Scientist: The target is dihydroneopterin aldolase from a Marinimicrobia bacterium.
Target sequence: MYKFLIKEIKIFGYHGVYQEEIKNGQNFYITISYKNILNKKSTIKLENTIDYSEVVKIVSKRFNFRRYNLMENLSKDIHSDIKNNFNVKDLSVEIKKHNPAVGNDVKYISTIYNG
Starting antibody, heavy and light variable domains: VH: EVQLQQSGPELVKPGASVKMSCKASGYTFTYSYMHWVKQKPGQGLEWIGYIDTDDGKTKYNEKFKGKATLTSDKSSSTAYMELSSLTSEDSAVYYCARPQQFDYWGQGTLVTVSA VL: DIVMTQSPATLSVTPGDRVSLSCRASQSIDDELHWYRQKSHESPRLLIKYAKFLQSGIPSRFSGSGSGSDFTLSINSVEPEDVGVYYCQNALYGVSTFGSGTKLEIK

A model of the two together, with the target as the first chain:
Amino acid sequence: MYKFLIKEIKIFGYHGVYQEEIKNGQNFYITISYKNILNKKSTIKLENTIDYSEVVKIVSKRFNFRRYNLMENLSKDIHSDIKNNFNVKDLSVEIKKHNPAVGNDVKYISTIYNG
Amino acid sequence: EVQLQQSGPELVKPGASVKMSCKASGYTFTYSYMHWVKQKPGQGLEWIGYIDTDDGKTKYNEKFKGKATLTSDKSSSTAYMELSSLTSEDSAVYYCARPQQFDYWGQGTLVTVSA
Amino acid sequence: DIVMTQSPATLSVTPGDRVSLSCRASQSIDDELHWYRQKSHESPRLLIKYAKFLQSGIPSRFSGSGSGSDFTLSINSVEPEDVGVYYCQNALYGVSTFGSGTKLEIK
């Protein structure tokens, strides 16, 4: 069994509830992880793996569909979109933003949705 | 640098069909949606629908179901709209626009339906 | 199903006037409202997003207010270049409905 990680897909957008986020926008960093299961005698072939560029497209399309106030809802919808297009196990969607509009020494905030 | 370049004006007869294009540049075409909007001369804006430019799924304003057909071609970064069974009520300028809040519009395609 | 009602239909003003354009939704759309200006023979241009946020490159004399179902676009001091038709747009849930427009004219 292999674990797959697409780390920090960078997409600019206006998601969030704070004035600066809606007006100015920011970069978001989206990390997708999942597992596949192959029997021990199976050889991994290109046609048996998920095309990473397709995952990035699905994430980008959801991200660009509309603005979300809450990262919880955006991550949940991205998760659903991926599940509807691919048969995967242990799917995780992380949405990270740097320098959030919260006080005091917070480097980033992440929302992680596992289903 | 985002540009939406629409095809030129069309003079067509009642009962015919017309197909117009919207070529996108300056962004990744398949990472978003394309919306279409109608404007009759001297009148307001009417939303027609959108297409997912990657998988071709559409949503239509009920008024335009059966009138408009949205398609796209990923290889040329071009969205298309076909209008069928044309009448004088279809004479209008037709715009393509990029979501979310339509910060980019095509220049419009004028369709004139004349006997 | 959501109907967007704009008033007045036409507004004739003198340069320097302060004006307000009204947009009302038939039910609450929270802050999912955008304003566009369309000059003669041009595509619509986004002015204000999410009821009150000025789009980049739009002059500060434009402002927006309101939430829920009642929205206002204000121009603090109208200039001759502001002539055109102003549309509000409901964008709730990724679909779209436009108001009928307010035509702004110079006397």
Every structure and every binding outcome discussed here is computed from modelled complexes, not measured. Residues are numbered sequentially along each chain. First mutant: heavy P99Y + light G94K. Heavy Pro99 makes slight contact with the target's Asn64 and Phe65, and light Gly94 with its Phe65 and Arg66. What happens?

Colleague: Predicted affinity is far lower, so the starting design stands. The model finds no reliable placement for the mutant, so there are no new contacts to read. One possible factor is that Lys94 brings positive charge close to the target's Arg66, but the two mutations come together and neither can be singled out.

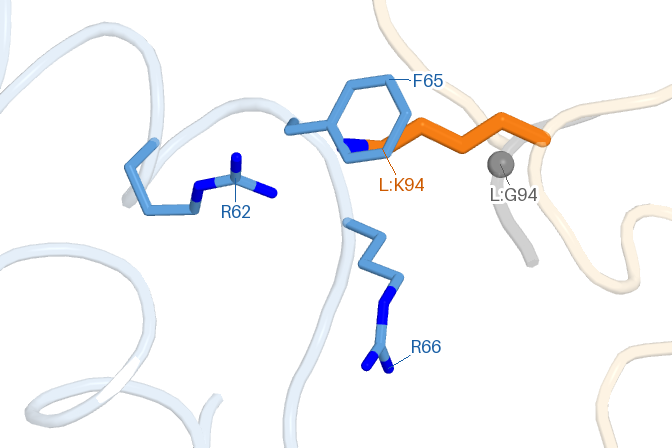
Light G94K laid onto the earlier design's pose, with the old side chain gray, the new one orange and the target's Arg62, Phe65 and Arg66 blue. Throughout, dashed lines are the polar contacts of just the one model drawn; only those that persist from model to model count as bonds in the text.

Scientist: Next, heavy Y31D + heavy Q100R. Heavy Tyr31 packs against the target's Val56, Lys57 and Ser60, and its backbone hydrogen-bonds to Asn64. Heavy Gln100 packs against Asn64 and Arg66.

Colleague: This mutant also falls far below the best design so far in predicted affinity, and is dropped. Its pose is too uncertain to show what Asp31 or Arg100 would touch. Asp31 has no aromatic ring to cover Val56, which may matter, though the pairing leaves the blame open.

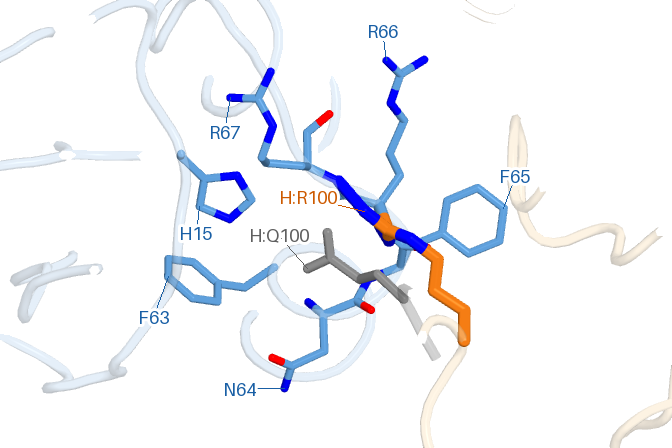
Heavy Q100R, with the target's His15, Phe63, Asn64, Phe65, Arg66 and Arg67.

Scientist: Then heavy Y50R + light F53Y. Heavy Tyr50 packs on the target's Phe65, while light Phe53 sits against Gln19, Ile22 and Lys23.

Colleague: Again a large drop in predicted affinity, and the best design so far is unchanged. The modelled interface isn't dependable enough to assign new contacts. Arg50 probably makes a poorer partner for Phe65 than an aromatic ring does; what Tyr53 contributes can't be separated out.

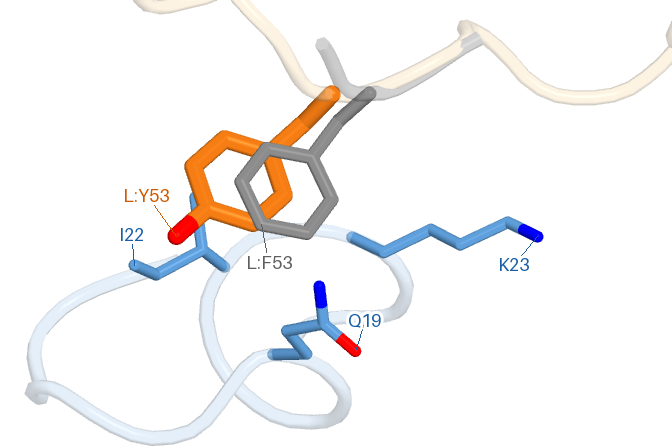
Light F53Y, with the target's Gln19, Ile22 and Lys23.

Scientist: Now a single mutation, heavy Y33N. Heavy Tyr33 packs on the target's Lys61 and Phe65.

Colleague: Predicted affinity is far lower, and this time only one residue can be responsible. The mutant isn't kept. No trustworthy pose comes with it, but Asn is small and polar, so it likely can't replace the ring's packing against Phe65.

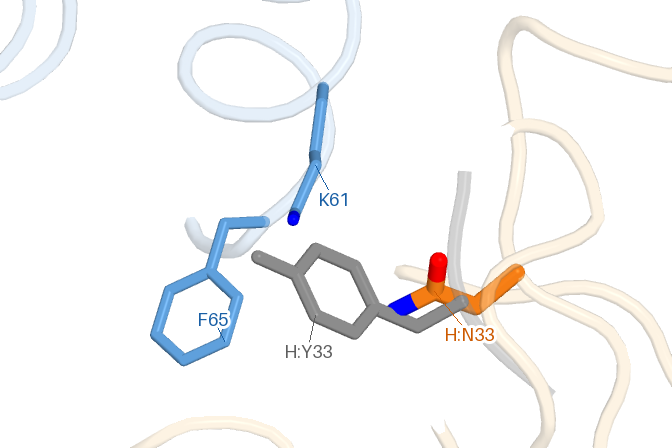
Heavy Y33N, with the target's Lys61 and Phe65.

Scientist: Another single one, light D31Q. Light Asp31 only grazes the target's Arg67.

Colleague: Predicted affinity is higher, and Gln31 is carried forward. It makes light contact with Ile22, Arg67 and Asn69, and the neighbouring light Glu32 now forms a salt bridge with Arg67. The longer Gln side chain may account for the wider reach.

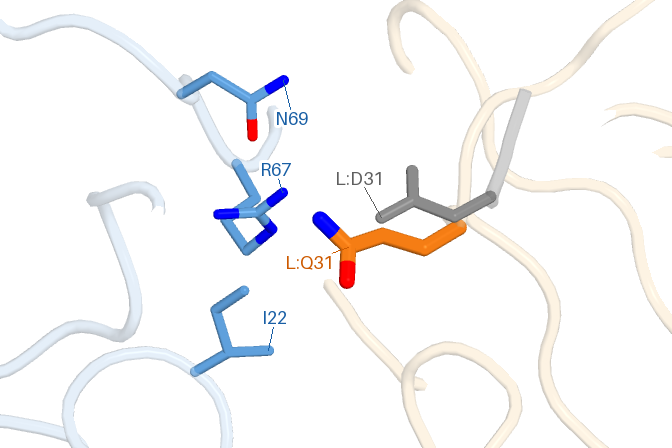
Light D31Q, with the target's Ile22, Arg67 and Asn69.

Scientist: On that design, heavy Y31A + heavy D54E + heavy Q101S + light F53M. Heavy Tyr31 and light Phe53 have the packing already described. Heavy Asp54 forms salt bridges with the target's Lys57 and Lys61, despite lying near the like-charged Glu54. Heavy Gln101 just reaches Tyr14.

Colleague: Predicted affinity is far lower, and all four mutations are discarded. The mutant has no pose worth interpreting. Ala31 and Met53 both remove aromatic rings from the interface, a plausible cost, but four simultaneous changes can't be ranked.

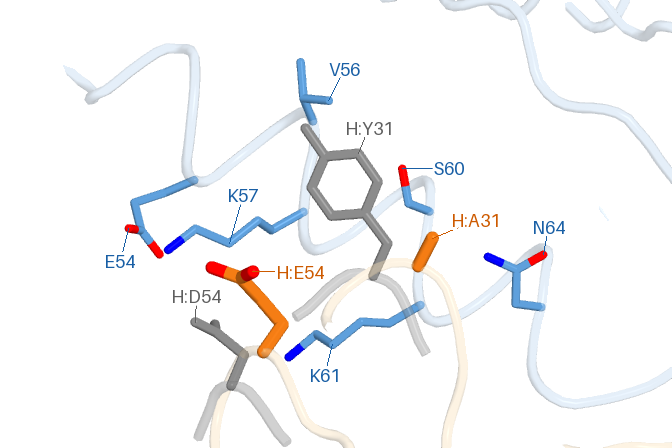
Heavy Y31A and D54E laid onto the earlier design's pose, with the target's Glu54, Val56, Lys57, Ser60, Lys61 and Asn64.

Scientist: Next is heavy S32F + light E32D. Heavy Ser32 has slight contact with the target's Lys61 and Asn64, and light Glu32 holds the salt bridge with Arg67.

Colleague: Predicted affinity is far higher, and both mutations are carried forward. Heavy Phe32 now packs on Asn64, whereas light Asp32 has no steady contact with the target. The larger heavy side chain probably helps by covering more surface, although the pair was never split.

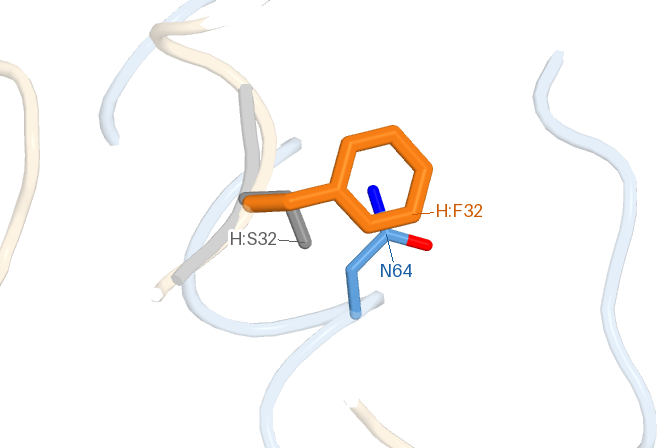
Heavy S32F, with the target's Asn64.

Scientist: Then heavy Y31E + heavy F32S + light Q31I + light F53W. Heavy Tyr31 still packs on the target's Val56, Lys57 and Ser60, heavy Phe32 on Asn64, and light Phe53 on Gln19, Ile22 and Lys23. Light Gln31 has its slight contacts with Ile22, Arg67 and Asn69.

Colleague: Predicted affinity is far lower, so the best design so far stays. The model can't place this mutant convincingly. Two aromatic side chains leave the heavy chain at once, which may weaken packing, but the light-chain changes could contribute too.

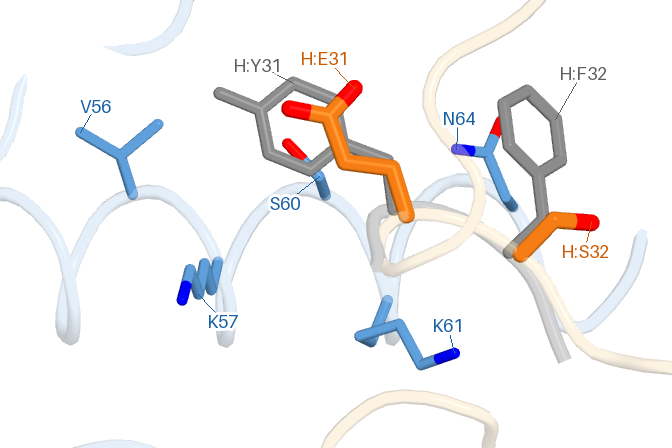
Heavy Y31E and F32S, with the target's Val56, Lys57, Ser60, Lys61 and Asn64.

Scientist: Light Y93D alone? Light Tyr93 brushes the target's Phe65 and Arg66.

Colleague: Predicted affinity is about the same, and the mutation isn't adopted. Asp93 touches the same two residues just as lightly. With so little contact before or after, the side chain here probably has little influence.

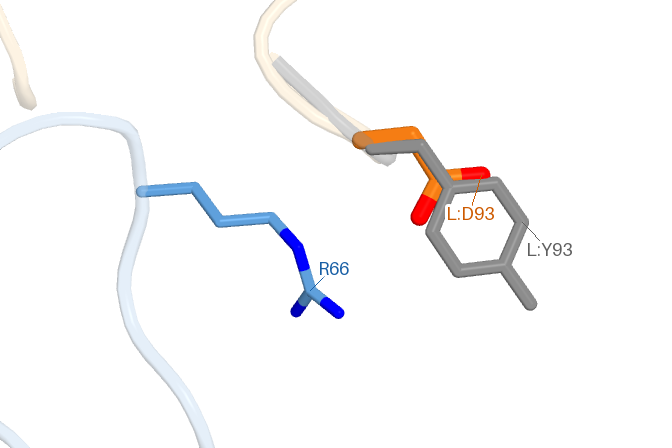
Light Y93D, with the target's Arg66.

Scientist: And heavy Y33K alone? Heavy Tyr33 still packs on the target's Lys61 and Phe65.

Colleague: Predicted affinity is lower, so Tyr33 remains. Lys33 keeps packing on Phe65 but loses Lys61, probably because the two positive charges repel. Heavy Asp55 gains a salt bridge with Lys61, while heavy Tyr31 loses its packing on Val56.

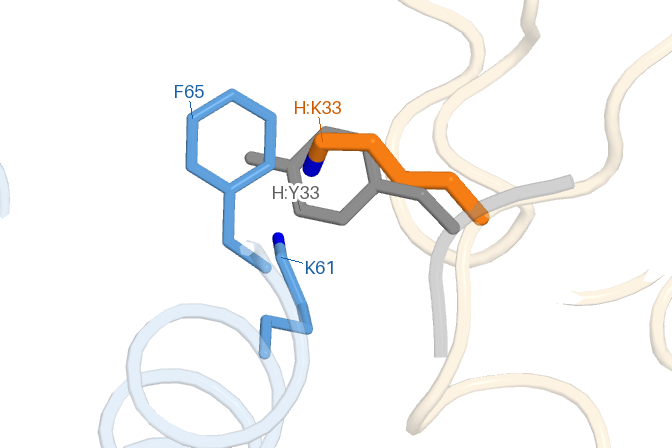
Heavy Y33K, with the target's Lys61 and Phe65.

Scientist: Now heavy Q100R + heavy F102A + light L92Y + light Y93D. Heavy Gln100 packs on the target's Asn64 and Arg66, and its side chain hydrogen-bonds to the backbone of Phe63 and Arg67. Heavy Phe102 and light Leu92 have no steady contact, and light Tyr93 has only its slight ones.

Colleague: Predicted affinity is higher, and all four mutations are carried forward. Heavy Arg100 hydrogen-bonds to the backbone of Phe65, and light Tyr92 lightly touches Arg66. Ala102 still makes no steady contact, and Asp93 touches what Tyr93 did. Elsewhere, heavy Gln101 bonds to the backbone of Phe12, light Gln31 bonds to Gln19, and light Asp32 forms a salt bridge with Arg67. Against that, heavy Tyr31 loses Val56 and light Lys49 loses a bond to the backbone of Lys23. The new polar contacts may outweigh the losses, but no single mutation earns the credit.

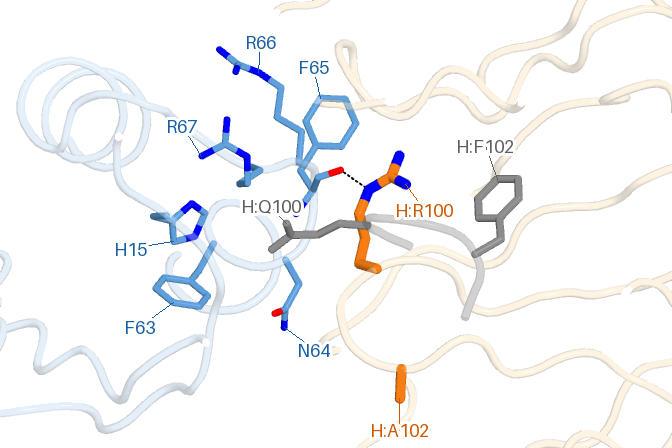
Heavy Q100R and F102A, with the target's His15, Phe63, Asn64, Phe65, Arg66 and Arg67.

Scientist: From there, heavy Y31F + light G94N. Heavy Tyr31 packs on the target's Lys57 and Ser60, with its backbone bonded to Asn64; light Gly94 grazes Phe65 and Arg66.

Colleague: Predicted affinity is lower, and the mutant is set aside. Phe31 keeps those contacts and adds Val56, and light Asn94 packs on Phe65. Heavy Thr30 also gains packing on Lys57, but heavy Tyr50 loses its packing on Phe65. The contacts don't clearly explain the drop, and the mutations aren't separated.

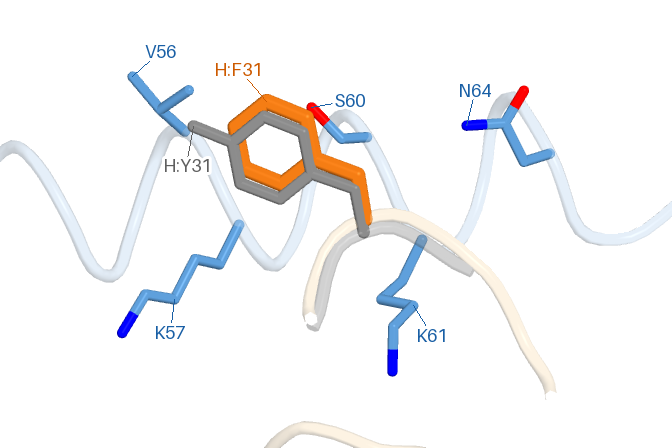
Heavy Y31F, with the target's Val56, Lys57, Ser60, Lys61 and Asn64.

Scientist: Heavy Y50W + light G94F? Heavy Tyr50 packs on the target's Phe65, which light Gly94 touches slightly, along with Arg66.

Colleague: Predicted affinity is far lower, so neither mutation stays. Light Phe94 packs on Phe65, but heavy Trp50 has no steady contact. Heavy Asp54 loses its packing on Lys61, and heavy Arg100 and Gln101 lose their bonds to the backbone of Phe65 and Phe12. Two bulkier side chains may be crowding the area around Phe65, though which one matters more is unknown.

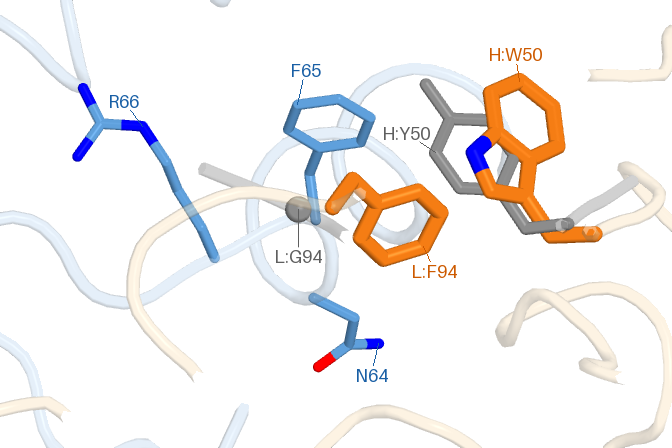
Light G94F and heavy Y50W, with the target's Asn64, Phe65 and Arg66.

Scientist: Heavy Y33F + heavy Y50R + heavy R100L + light D32L? Heavy Tyr33 packs on the target's Lys61 and Phe65, heavy Tyr50 on Phe65. Heavy Arg100 bonds to the backbone of Phe65, and light Asp32 pairs with Arg67.

Colleague: Predicted affinity is far lower, and the best design so far holds. Phe33 retains both contacts, but Arg50 and Leu100 merely graze Phe65. Light Leu32 packs on Arg66 instead, and light Lys49 gains contacts with Lys23. Heavy Asp54 loses Lys61, and heavy Gln101 loses Phe12. Leu can form neither the bond of Arg100 nor the salt bridge of Asp32, a likely part of a loss that four mutations share.

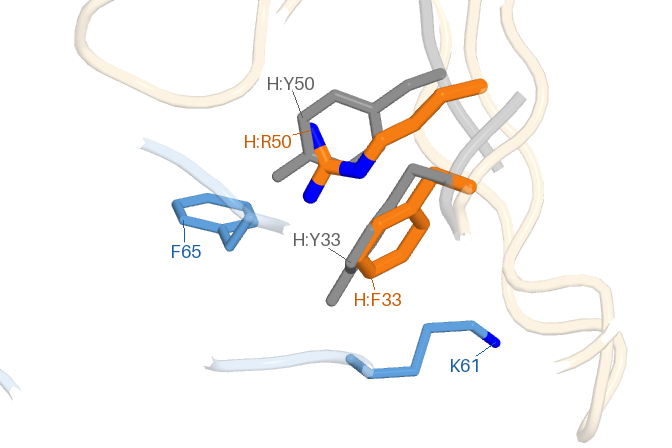
Heavy Y33F and Y50R, with the target's Lys61 and Phe65.

Scientist: Light F53L on its own? Light Phe53 packs on the target's Gln19, Ile22 and Lys23.

Colleague: Predicted affinity is lower, and Phe53 stays. Leu53 still packs on Ile22 and Lys23 but lets go of Gln19, probably because it is smaller and lacks the ring. Light Gln31 loses its bond to Gln19, and light Tyr50 its packing on Tyr14. Heavy Arg100 gains packing on Arg66, and heavy Gln101 trades its bond to the backbone of Phe12 for bonds to those of Tyr14 and Phe63, evidently without making up the difference.

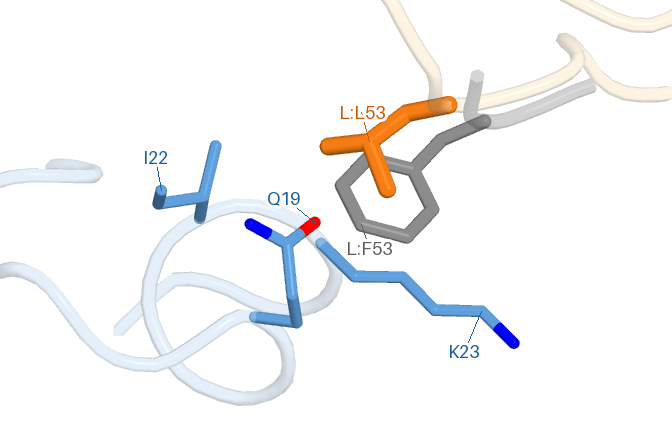
Light F53L, with the target's Gln19, Ile22 and Lys23.

Scientist: Heavy D55A alone? Heavy Asp55 has a salt bridge with the target's Lys61.

Colleague: Predicted affinity barely moves, and the mutation isn't adopted. Ala55 touches Lys61 only lightly, while heavy Tyr31 regains packing on Val56. Heavy Asp52 and Asp54 also pair with Lys61, so the third acid is probably redundant.

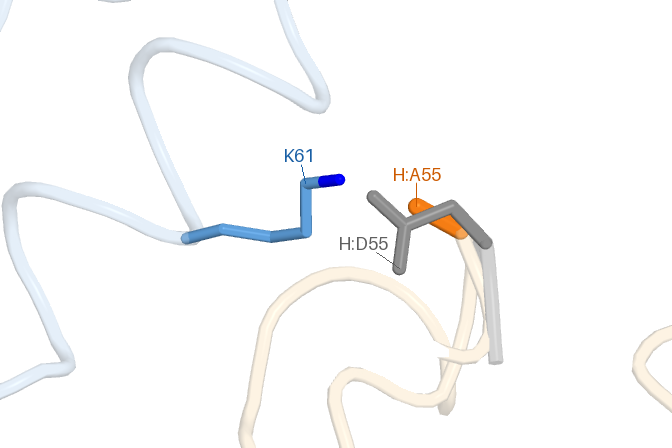
Heavy D55A, with the target's Lys61.

Scientist: Heavy Y31I + heavy F32Y + heavy R100K + light F53T? Heavy Tyr31 packs on the target's Lys57 and Ser60, heavy Phe32 on Asn64, and light Phe53 on Gln19, Ile22 and Lys23. Heavy Arg100 bonds to the backbone of Phe65.

Colleague: Predicted affinity is lower, and the mutant is rejected. Ile31 keeps Ser60 and the backbone bond to Asn64 but loses Lys57. Tyr32 still packs on Asn64, Lys100 only skims Phe65, and light Thr53 bonds to Gln19 while packing on Ile22 and Lys23. Light Gln31 picks up Asn69 as light Asp30 loses it; heavy Tyr33 loses Lys61, and heavy Gln101 loses Phe12. Reduced aromatic packing is a reasonable suspect, but the four effects are mixed.

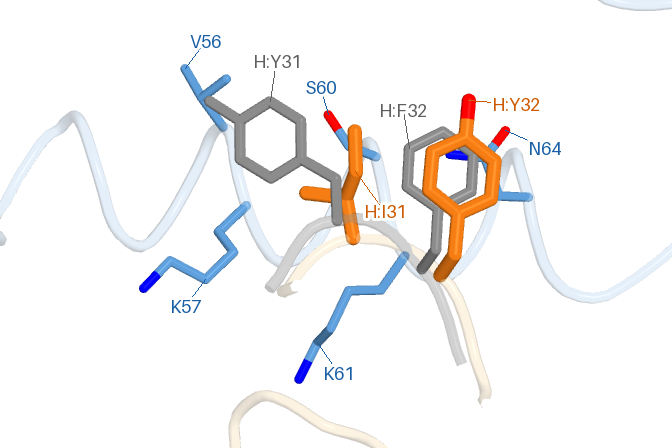
Heavy Y31I and F32Y, with the target's Val56, Lys57, Ser60, Lys61 and Asn64.

Scientist: And heavy D54G + light F53L? Heavy Asp54 forms salt bridges with the target's Lys57 and Lys61, and light Phe53 has its usual three neighbours.

Colleague: Predicted affinity is far lower, and the best design so far is kept. Gly54 barely meets Lys61, and Leu53 packs only on Lys23. Bonds from heavy Gln101 to Phe12, light Asp30 to Asn69 and light Gln31 to Gln19 disappear. F53L alone costs less, so losing the acid at 54 probably adds to the damage.

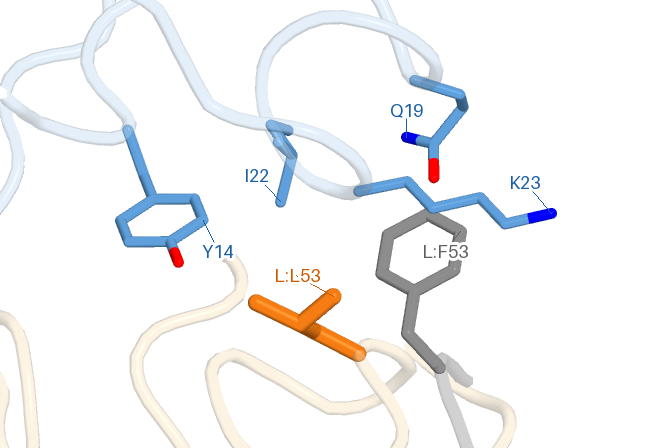
Light F53L, with the target's Tyr14, Gln19, Ile22 and Lys23.

Scientist: Which design finishes best, then?

Colleague: The one carrying heavy S32F + Q100R + F102A and light D31Q + E32D + L92Y + Y93D. Its predicted affinity is far higher than the starting design's, and its modelled interface is confident.
Final design: VH: EVQLQQSGPELVKPGASVKMSCKASGYTFTYFYMHWVKQKPGQGLEWIGYIDTDDGKTKYNEKFKGKATLTSDKSSSTAYMELSSLTSEDSAVYYCARPRQADYWGQGTLVTVSA VL: DIVMTQSPATLSVTPGDRVSLSCRASQSIDQDLHWYRQKSHESPRLLIKYAKFLQSGIPSRFSGSGSGSDFTLSINSVEPEDVGVYYCQNAYDGVSTFGSGTKLEIK

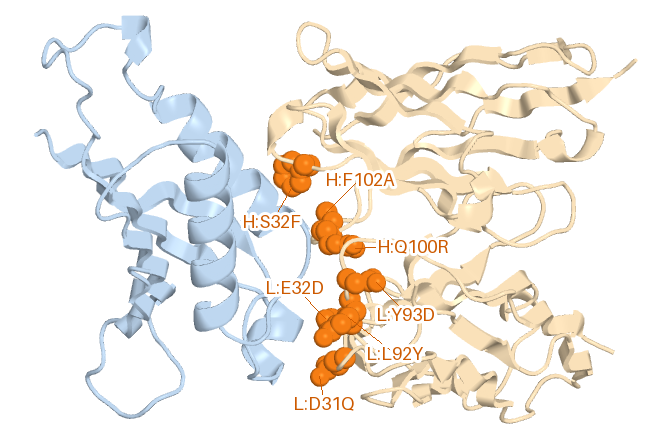
The whole final complex, target pale blue and binder pale orange, with the side chains that differ from the start as orange spheres.

Scientist: So what does this target want from a binder?

Colleague: The predictions favor aromatic side chains around the target's Phe65 and its neighbours. Heavy Tyr33 has the clearest support, since Asn and Lys each lower predicted affinity on their own. Heavy Tyr31 and Tyr50 look worth keeping, but their replacements were only tried in company. Heavy Phe32 suits Asn64, with the caveat that it arrived alongside light E32D.

On the light chain, keep Phe53 against Gln19, Ile22 and Lys23: Leu alone is predicted to be worse, and no mutant with another replacement there does better.

Lys57 and Lys61 call for acids. Heavy Asp54 appears important and Asp52 also pairs with Lys61, while Asp55 seems dispensable. Light Asp32 offers a similar match for Arg67. Heavy Arg100 and Gln101 add bonds to the target's backbone, though Arg100 was never tested alone.

Avoid placing a positive charge at heavy 33, beside Lys61, and be wary of replacing light Gly94: Lys, Asn and Phe appear only in mutants with lower predicted affinity, always with a second mutation. Light 93 looks tolerant, with Tyr and Asp predicted to be about equal.